# Fitting a nanobody to the helices and loops of TorD

The surface this nanobody covers is a patchwork of helices and loops, with hydrophobic side chains set among polar and charged ones. It belongs to TorD, a cytoplasmic chaperone from Bacillaceae.

Target sequence: MQMIDQKVDTQLDTEQIEIHMARKSFYQLFHLLLSKPFTLETYKEIQEGGNIEGLLDLDQGGKLLYDFFKSEHIEESLQLARDDYFRLFIGPYSLPAPPWESVYRGKEHALFDFPTFEVRQLFQQFGLEIEKKPNQHVEAEDHIAFELEFMILLIEKTLQEKNEKTRRTLLMGQKDMVDKHLALWMPQFTGDIKNNASSTLFLGIADLLDGFIKFDSQVLNELLS

Starting nanobody: EVQLLESGGGEVQPGGSLRLSCAASGFTFSSYDMSWYRQAPGKQREWVSHIDDDGDTYYAESVKGRFTISRDNAKNTLYLQMSSLRAEDTAVYYCARLRDPSVMSIDVWGQGTLVTVKP

Folding the sequences together gives this model.
């Protein structure tokens, strides 16, 4: 007579761990590049610690990023990337590439529309919220930096979670962010970057990011099937 | 109440110099990144310079080598030293506070100060 063995916990196998680590690395790369002005410190960290040769195997966006990180004219390349960053993403209204989902999907193409509140709801489902500081204006949760950070945090939780049902819930949250948010505005956002950027850094991001989000949607479908 | 108030604008000859100031109040100035923007008549507002909370500085290519951004955290004041001014530097100059170093948005603007470089 065989005993029915009830397991509360299951371990991710080596292939599953490698998939999640790779996913996390890409979300971390995009978050780092889109969240703040690019610095020499960041350049050196990626050059020393990352597998930048792997970028050549991806697509034209990967090749452009590789060329950026291998540039013999580092100071000039950094200046172009910083010029793009400050021109594209920061400034008065009517930015060349506004980094909020609600600007692309909202009824009035402005901040604090239905996508902002949907993303806030998704954050709350996983116990997340934007830290508020005294005398700070309200943050829009649908900013690219926060949507990418959500993915990073949930992938980290997925890697550490031993309960299979809880891991599935974390994956469903990731799928919701990808399919119901990121994927619905990345074509327009990356198109705006491509049309207005001058640096190989942001041209490379524009070519790579939308494709990655579409690819990750398929990965999540397979992981949840 | 968070406020930014620019001063120091005026008329100047080509090749001249001006120093802009931005008095900040209502927040912990030393904890925020700060920027200068400008808007020429009939043009879109454009980025000029940025200084982070650690004091690292960044410049648009069009002003690099001619303009110097600085901050005095004890006086809650942001500065822009402008040298070798050209006609194309004529604009209203705005002081701006970034919302948070991890988020790429400006949440407070000053009223602006006019700089005119006479041809």
């Amino acid at each position: 007579m065989q005993m029915i063995d009830q397991k509360v916990d299951t371990q991710l196998d080596t292939e599953q761990i490698e998939i999640h680590m790779a996913r996390k690395s890409f979300y971390q790369l995009f978050h780092l590049l889109l969240s703040k002005p690019f610095t020499l410190e960041t350049y050196k960290e990626i050059q020393e610690g990352g597998n930048i040769e792997g970028l050549l195997d991806l697509d034209q966006g990967g090749k452009l990023l590789y060329d950026f990180f291998k540039s013999e004219h580092i100071e000039e390349s950094l200046q172009l990337a910083r010029d793009d960053y400050f021109r594209l993403f920061i400034g008065p209204y009517s930015l060349p590439a506004p980094p909020w989902e609600s600007v692309y999907r909202g009824k009035e193409h402005a901040l604090f529309d239905f996508p902002t509140f949907e993303v806030r709801q998704l954050f709350q489902q996983f116990g997340l919220e934007i830290e508020k500081k005294p005398n700070q204006h309200v943050e829009a949760e649908d900013h690219i930096a926060f949507e990418l950070e959500f993915m990073i945090l949930l992938i980290e939780k997925t890697l550490q979670e031993k309960n299979e049902k809880t891991r599935r819930t974390l994956l469903m949250g990731q799928k919701d962010m990808v399919d119901k948010h990121l994927a619905l505005w990345m074509p327009q956002f990356t198109g705006d970057i491509k049309n207005n950027a001058s640096s190989t850094l942001f041209l490379g991001i524009a070519d790579l990011l939308d494709g990655f989000i579409k690819f990750d949607s398929q990965v999540l479908n397979e992981l949840l099937s | 109440e968070v406020q930014l108030l620019e001063s120091g604008g005026g008329e100047v000859q080509p090749g001249g110099s001006l120093r802009l100031s931005c008095a900040a109040s209502g927040f912990t100035f030393s904890s925020y990144d700060m920027s200068w923007y400008r808007q020429a008549p009939g043009k879109q507002r454009e980025w000029v310079s940025h200084i982070d909370d650690d004091g690292d500085t960044y410049y648009a290519e069009s002003v690099k080598g001619r303009f110097t951004i600085s901050r005095d955290n004890a006086k809650n004041t942001l500065y822009l030293q402008m040298s070798s001014l050209r006609a194309e530097d004529t604009a209203v100059y705005y002081c701006a506070r970034l919302r948070d170093p991890s988020v790429m948005s400006i949440d407070v603007w000053g009223q602006g100060t006019l700089v005119t470089v006479k041809p």

All structures and binding outcomes here are computer predictions, not measurements. Each trial makes one or more swaps in the working design, the best sequence so far. Residues are numbered sequentially along each chain, not by an antibody scheme.

## CDR1 and CDR3

The modeling suggests that F27N/R97S loosens binding relative to the starting nanobody. These swaps take an aromatic ring from CDR1 and a positive charge from the base of CDR3. Neither sequence has a reliable placement on TorD, so contacts cannot explain the result, and the start remains the working design.

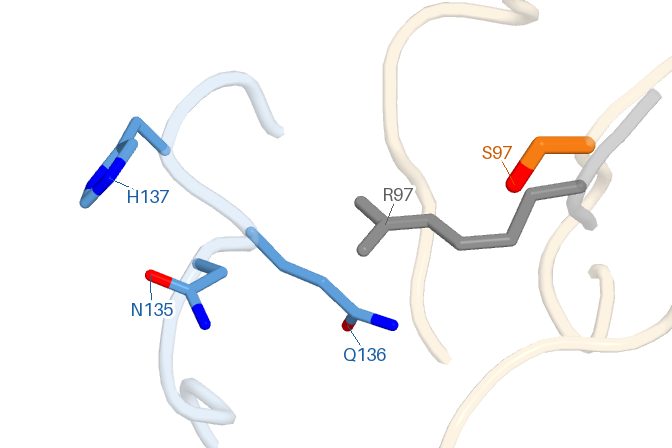
R97S near target N135, Q136 and H137, with the old side chain gray, the new one orange and target residues blue. Dashes in these pictures mark polar contacts in a single prediction; a bond that most other predictions lack is treated as absent in the text.

With R99L, the complex is likely looser too. Leucine replaces a charged CDR3 side chain with a hydrophobic one, but there is still no dependable pose to interpret. The swap is dropped.

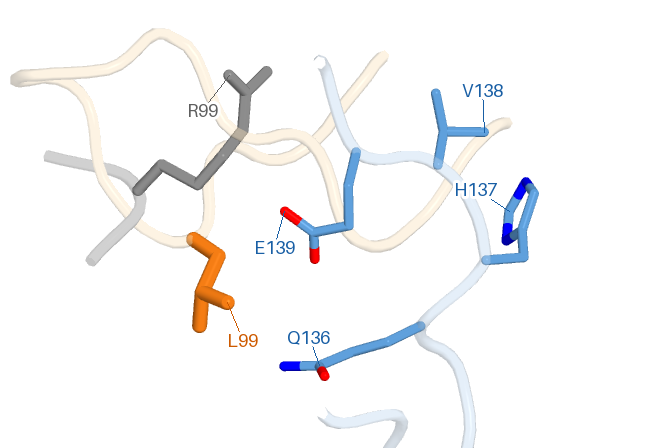
R99L beside target Q136, H137, V138 and E139.

## CDR2

Y58F greatly improves predicted affinity and enters the working design. The nanobody now adopts a well-defined pose, with F58 against target P37, T39, R82 and F86. Only a hydroxyl has gone, so a plausible reading is that this patch welcomes a ring but makes a polar tip costly to bury.

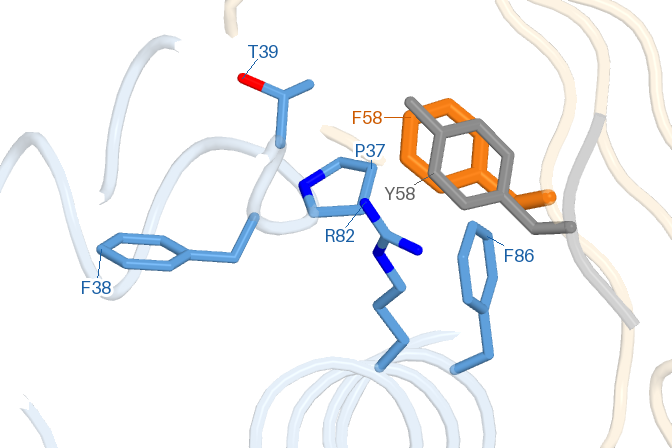
Y58F among target P37, F38, T39, R82 and F86.

## Along CDR3 and across to CDR2

The model suggests that V103A/I106V loosens binding sharply. In the working design, V103 rests on target H143 and F146, and I106 on target I90. Trimming both leaves the pose uncertain, perhaps because the shorter side chains cannot reach these partners. Neither swap can be blamed alone, and both are discarded.

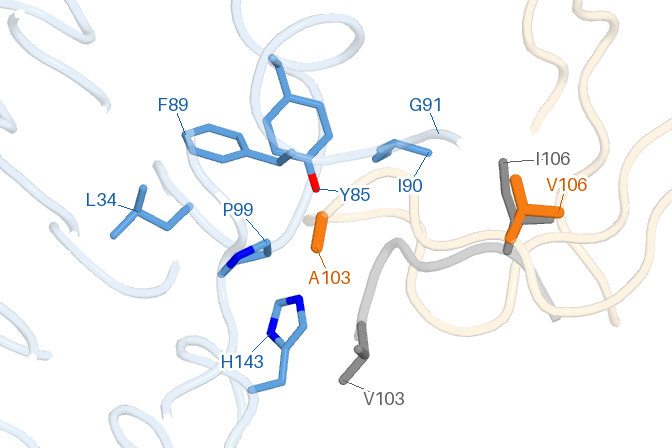
V103A/I106V laid onto the earlier pose, with target residues including Y85, I90, G91 and H143.

When R99L is tried with F58 in place, the complex is likely far looser. The binder's R99 lies against target Q136 and E139, hydrogen bonds to the backbone of target V138, and uses its own backbone to bond with Q136. Leucine leaves no trustworthy pose, suggesting that this version of CDR3 relies on the arginine. R99 stays.

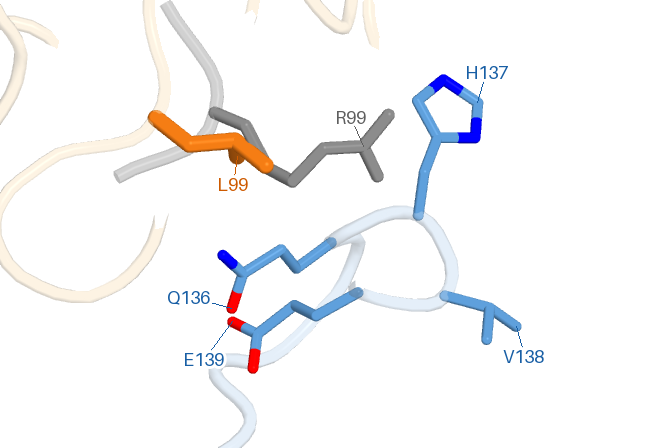
R99L and the target stretch from Q136 to E139.

Predicted affinity improves with Y59D/P101S, and both swaps carry forward. In CDR2, D59 keeps the backbone hydrogen bond that tyrosine makes to target Q79. In CDR3, P101 only grazes target S35, K36 and K133, and serine just brushes K36 and Q136.

The clearer changes are nearby: the binder's R99 gains a salt bridge to target E139, and its D100 settles against target K133. Removing proline may let the loop relax, though the two swaps' effects cannot be separated.

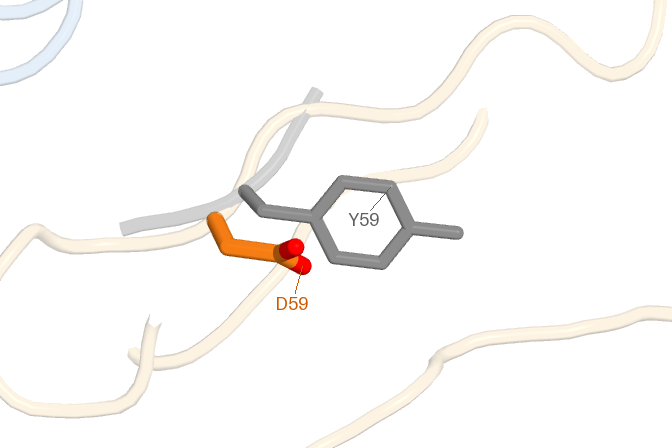
Y59D, with no target residue close enough to draw.

## CDR3 positions 104 and 106

The modeled complex suggests that M104I loosens binding. Methionine nestles against target P37 and F86, whereas isoleucine leans on target K36 and forms a backbone-to-backbone hydrogen bond with S35. Framework W109 also picks up target G91. A flexible, unbranched chain may simply fit between P37 and F86 better, and M104 is retained.

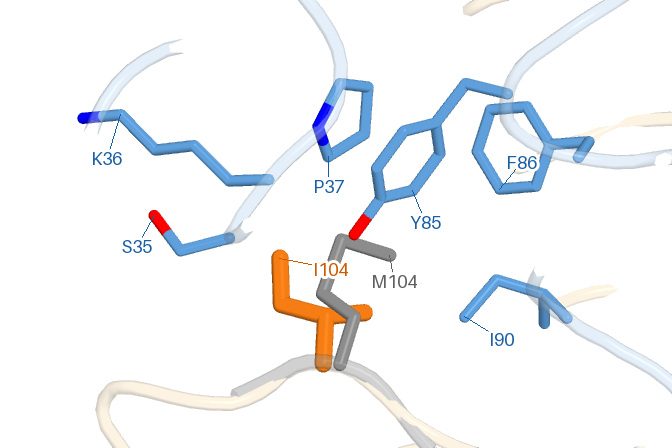
M104I with target S35, K36, P37, Y85, F86 and I90.

The complex bearing F58Y/M104R is likely much looser, so neither swap is kept. Both positions lose target P37 and F86: Y58 sits against target T39 and R82, while R104 only skims target S35, Y85 and I90. In the framework, Y37 loses target G91 and P92, although W47 gains target D83 and W109 gains G91. Added polarity at a hydrophobic patch is a reasonable explanation, but each swap's share is unknown.

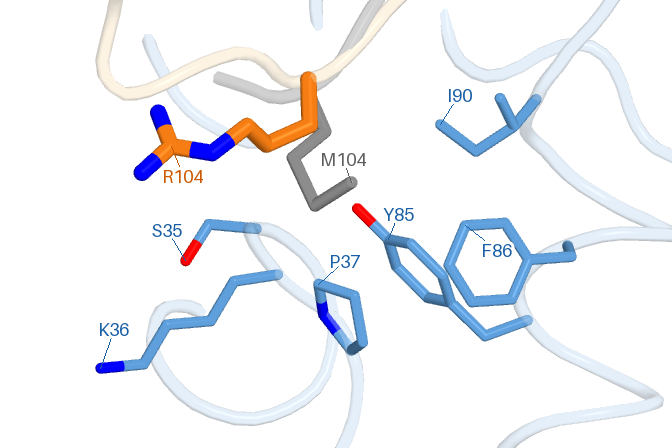
M104R with target S35, K36, P37, Y85, F86 and I90.

I106S severely compromises predicted affinity and is rejected. Isoleucine covers target I90 and G91, and with a small, polar serine the nanobody can no longer be placed reliably. This single swap points to position 106 as a hydrophobic anchor.

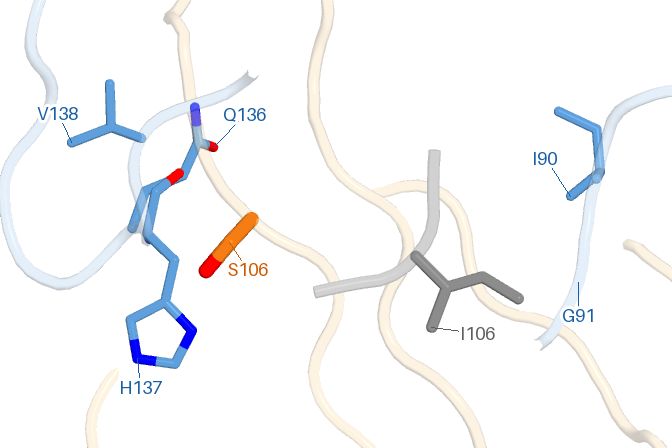
I106S laid onto the earlier pose, near target I90, G91, Q136, H137 and V138.

## CDR3 and the target loop around Q136

The modeled complex suggests that L98F/R99L tightens binding, and the pair joins the working design. Where L98 hardly reaches target I90, the larger F98 presses against it. L99 gives up arginine's salt bridge to target E139 and its hydrogen bonds to the H137 and V138 backbone, but lies along Q136, H137 and E139. Elsewhere, binder Y32 gains a hydrogen bond to target Q136, binder Y37 loses its links to target I90 and P92, and binder I106 loses target G91.

R99L alone fares worse in both earlier backgrounds, so its effect seems to depend on context. F98 may compensate for it, but F98 is never tested alone, and D59 and S101 are now present too.

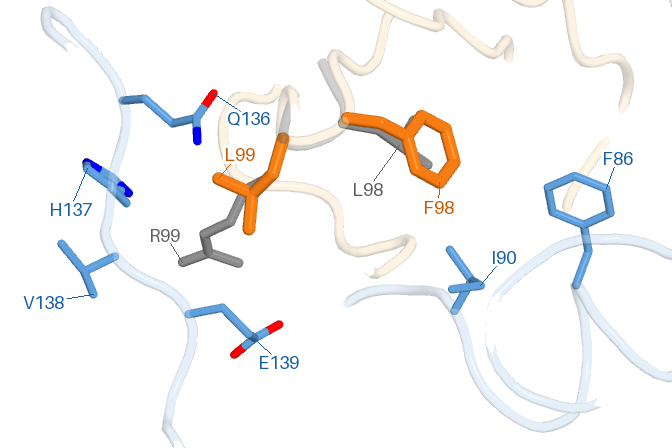
L98F/R99L with target F86, I90 and Q136 through E139.

With D100S, the complex is likely looser. Serine keeps the backbone hydrogen bonds to target K133 and Q136, but offers K133 a hydrogen bond in place of aspartate's salt bridge and packing. Binder Y32 and S105 also lose their bonds to target Q136 and E139, while framework K64 gains a salt bridge to target E75. The negative charge at position 100 appears useful, and D100 stays.

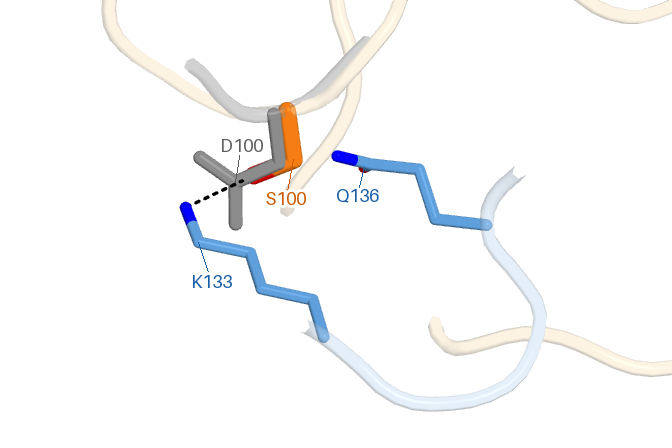
D100S beside target K133 and Q136.

Expected affinity falls steeply with L99Y/I106S, and the pair is dropped. L99's contacts with target Q136, H137 and E139, and I106's with target I90, give way to an unresolved pose. I106S is already damaging alone, so this says little about tyrosine at position 99.

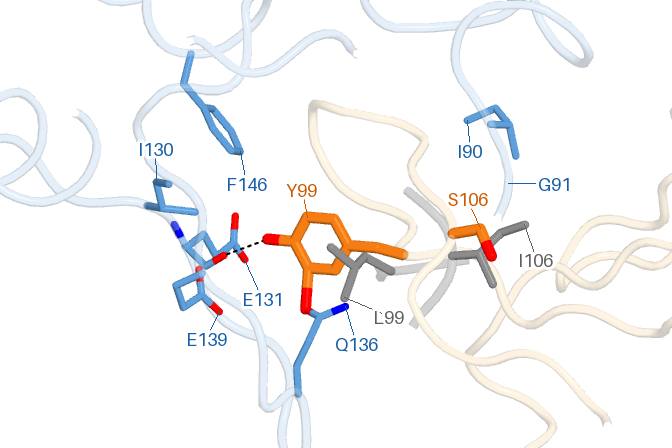
L99Y/I106S with target residues including I90, G91, Q136 and E139.

The model suggests that S101G/S105M greatly loosens binding. S101's light touch on target F146 gives way to no consistent contact, and position 105 trades its hydrogen bond to target E139 for packing on target W100. Binder D100 also loses its backbone bond to target K133. Glycine's flexibility, methionine's bulk or both may unsettle the loop, and the serines remain.

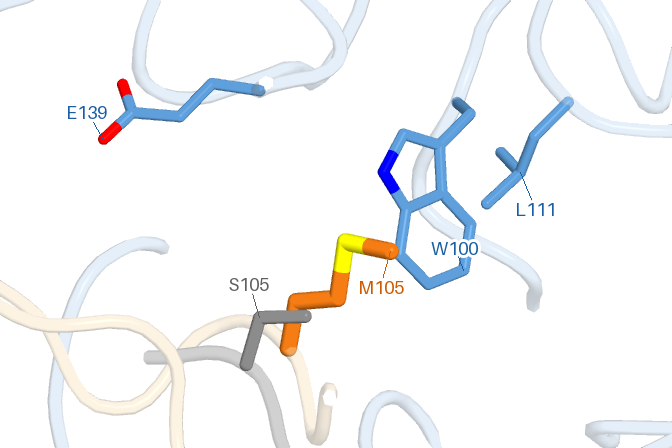
S105M near target W100, L111 and E139.

## CDR2 and the target helix around R82

The complex with F58A/D59R is likely looser than with the working design, which stays unchanged. The pose shifts: F58's contacts with target P37, T39 and R82 become A58's with R82, D83 and F86. In place of D59's backbone bond to target Q79, R59 lies against Q79, hydrogen bonds to it, and makes a salt bridge and a backbone bond to target D83.

The framework gains contacts with target R87, P92 and S94, but binder V2 and G26 let go of target N135, and binder Y32 of target Q136. The new contacts apparently do not repay the lost ring and altered seating.

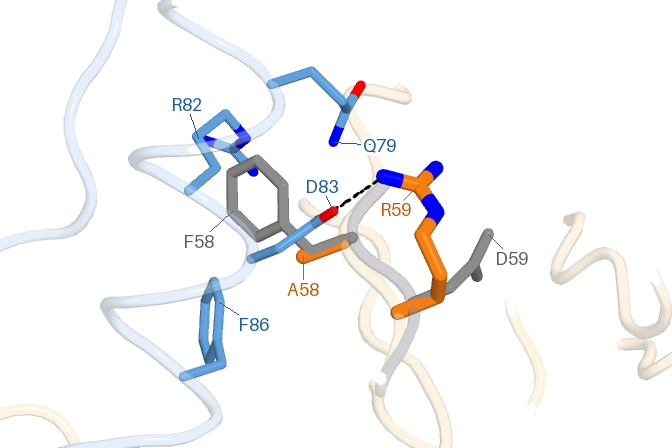
F58A/D59R with the old binder laid onto the new pose, beside target Q79, R82, D83 and F86.

## The whole interface

The best design carries Y58F/Y59D/L98F/R99L/P101S. It has a confidently modeled interface and is predicted to bind far better than the start.

Final nanobody: EVQLLESGGGEVQPGGSLRLSCAASGFTFSSYDMSWYRQAPGKQREWVSHIDDDGDTFDAESVKGRFTISRDNAKNTLYLQMSSLRAEDTAVYYCARFLDSSVMSIDVWGQGTLVTVKP

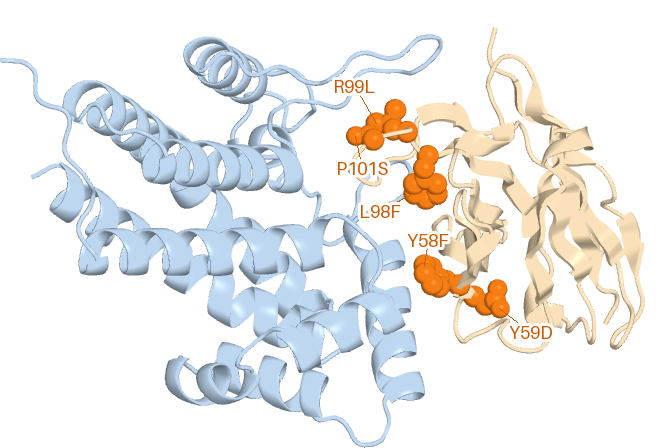
The final complex, with TorD pale blue, the nanobody pale orange and side chains that differ from the start as orange spheres.

The predictions favor a hydrophobic center: phenylalanine at binder position 58 against target P37, T39 and R82, flexible methionine at 104 against target P37 and F86, and isoleucine at 106 on target I90. The evidence for binder F98, L99 and V103 as further packing partners, like that for D59 and S101, comes only from paired swaps.

At the polar edge, they favor aspartate at binder position 100 facing target K133 and, less certainly, a small hydrogen-bonding serine at 105 facing target E139. They argue against a hydroxyl on the ring at 58, a β-branched or possibly a charged side chain at 104, a small polar residue at 106, and leucine at 99 without its accompanying swaps.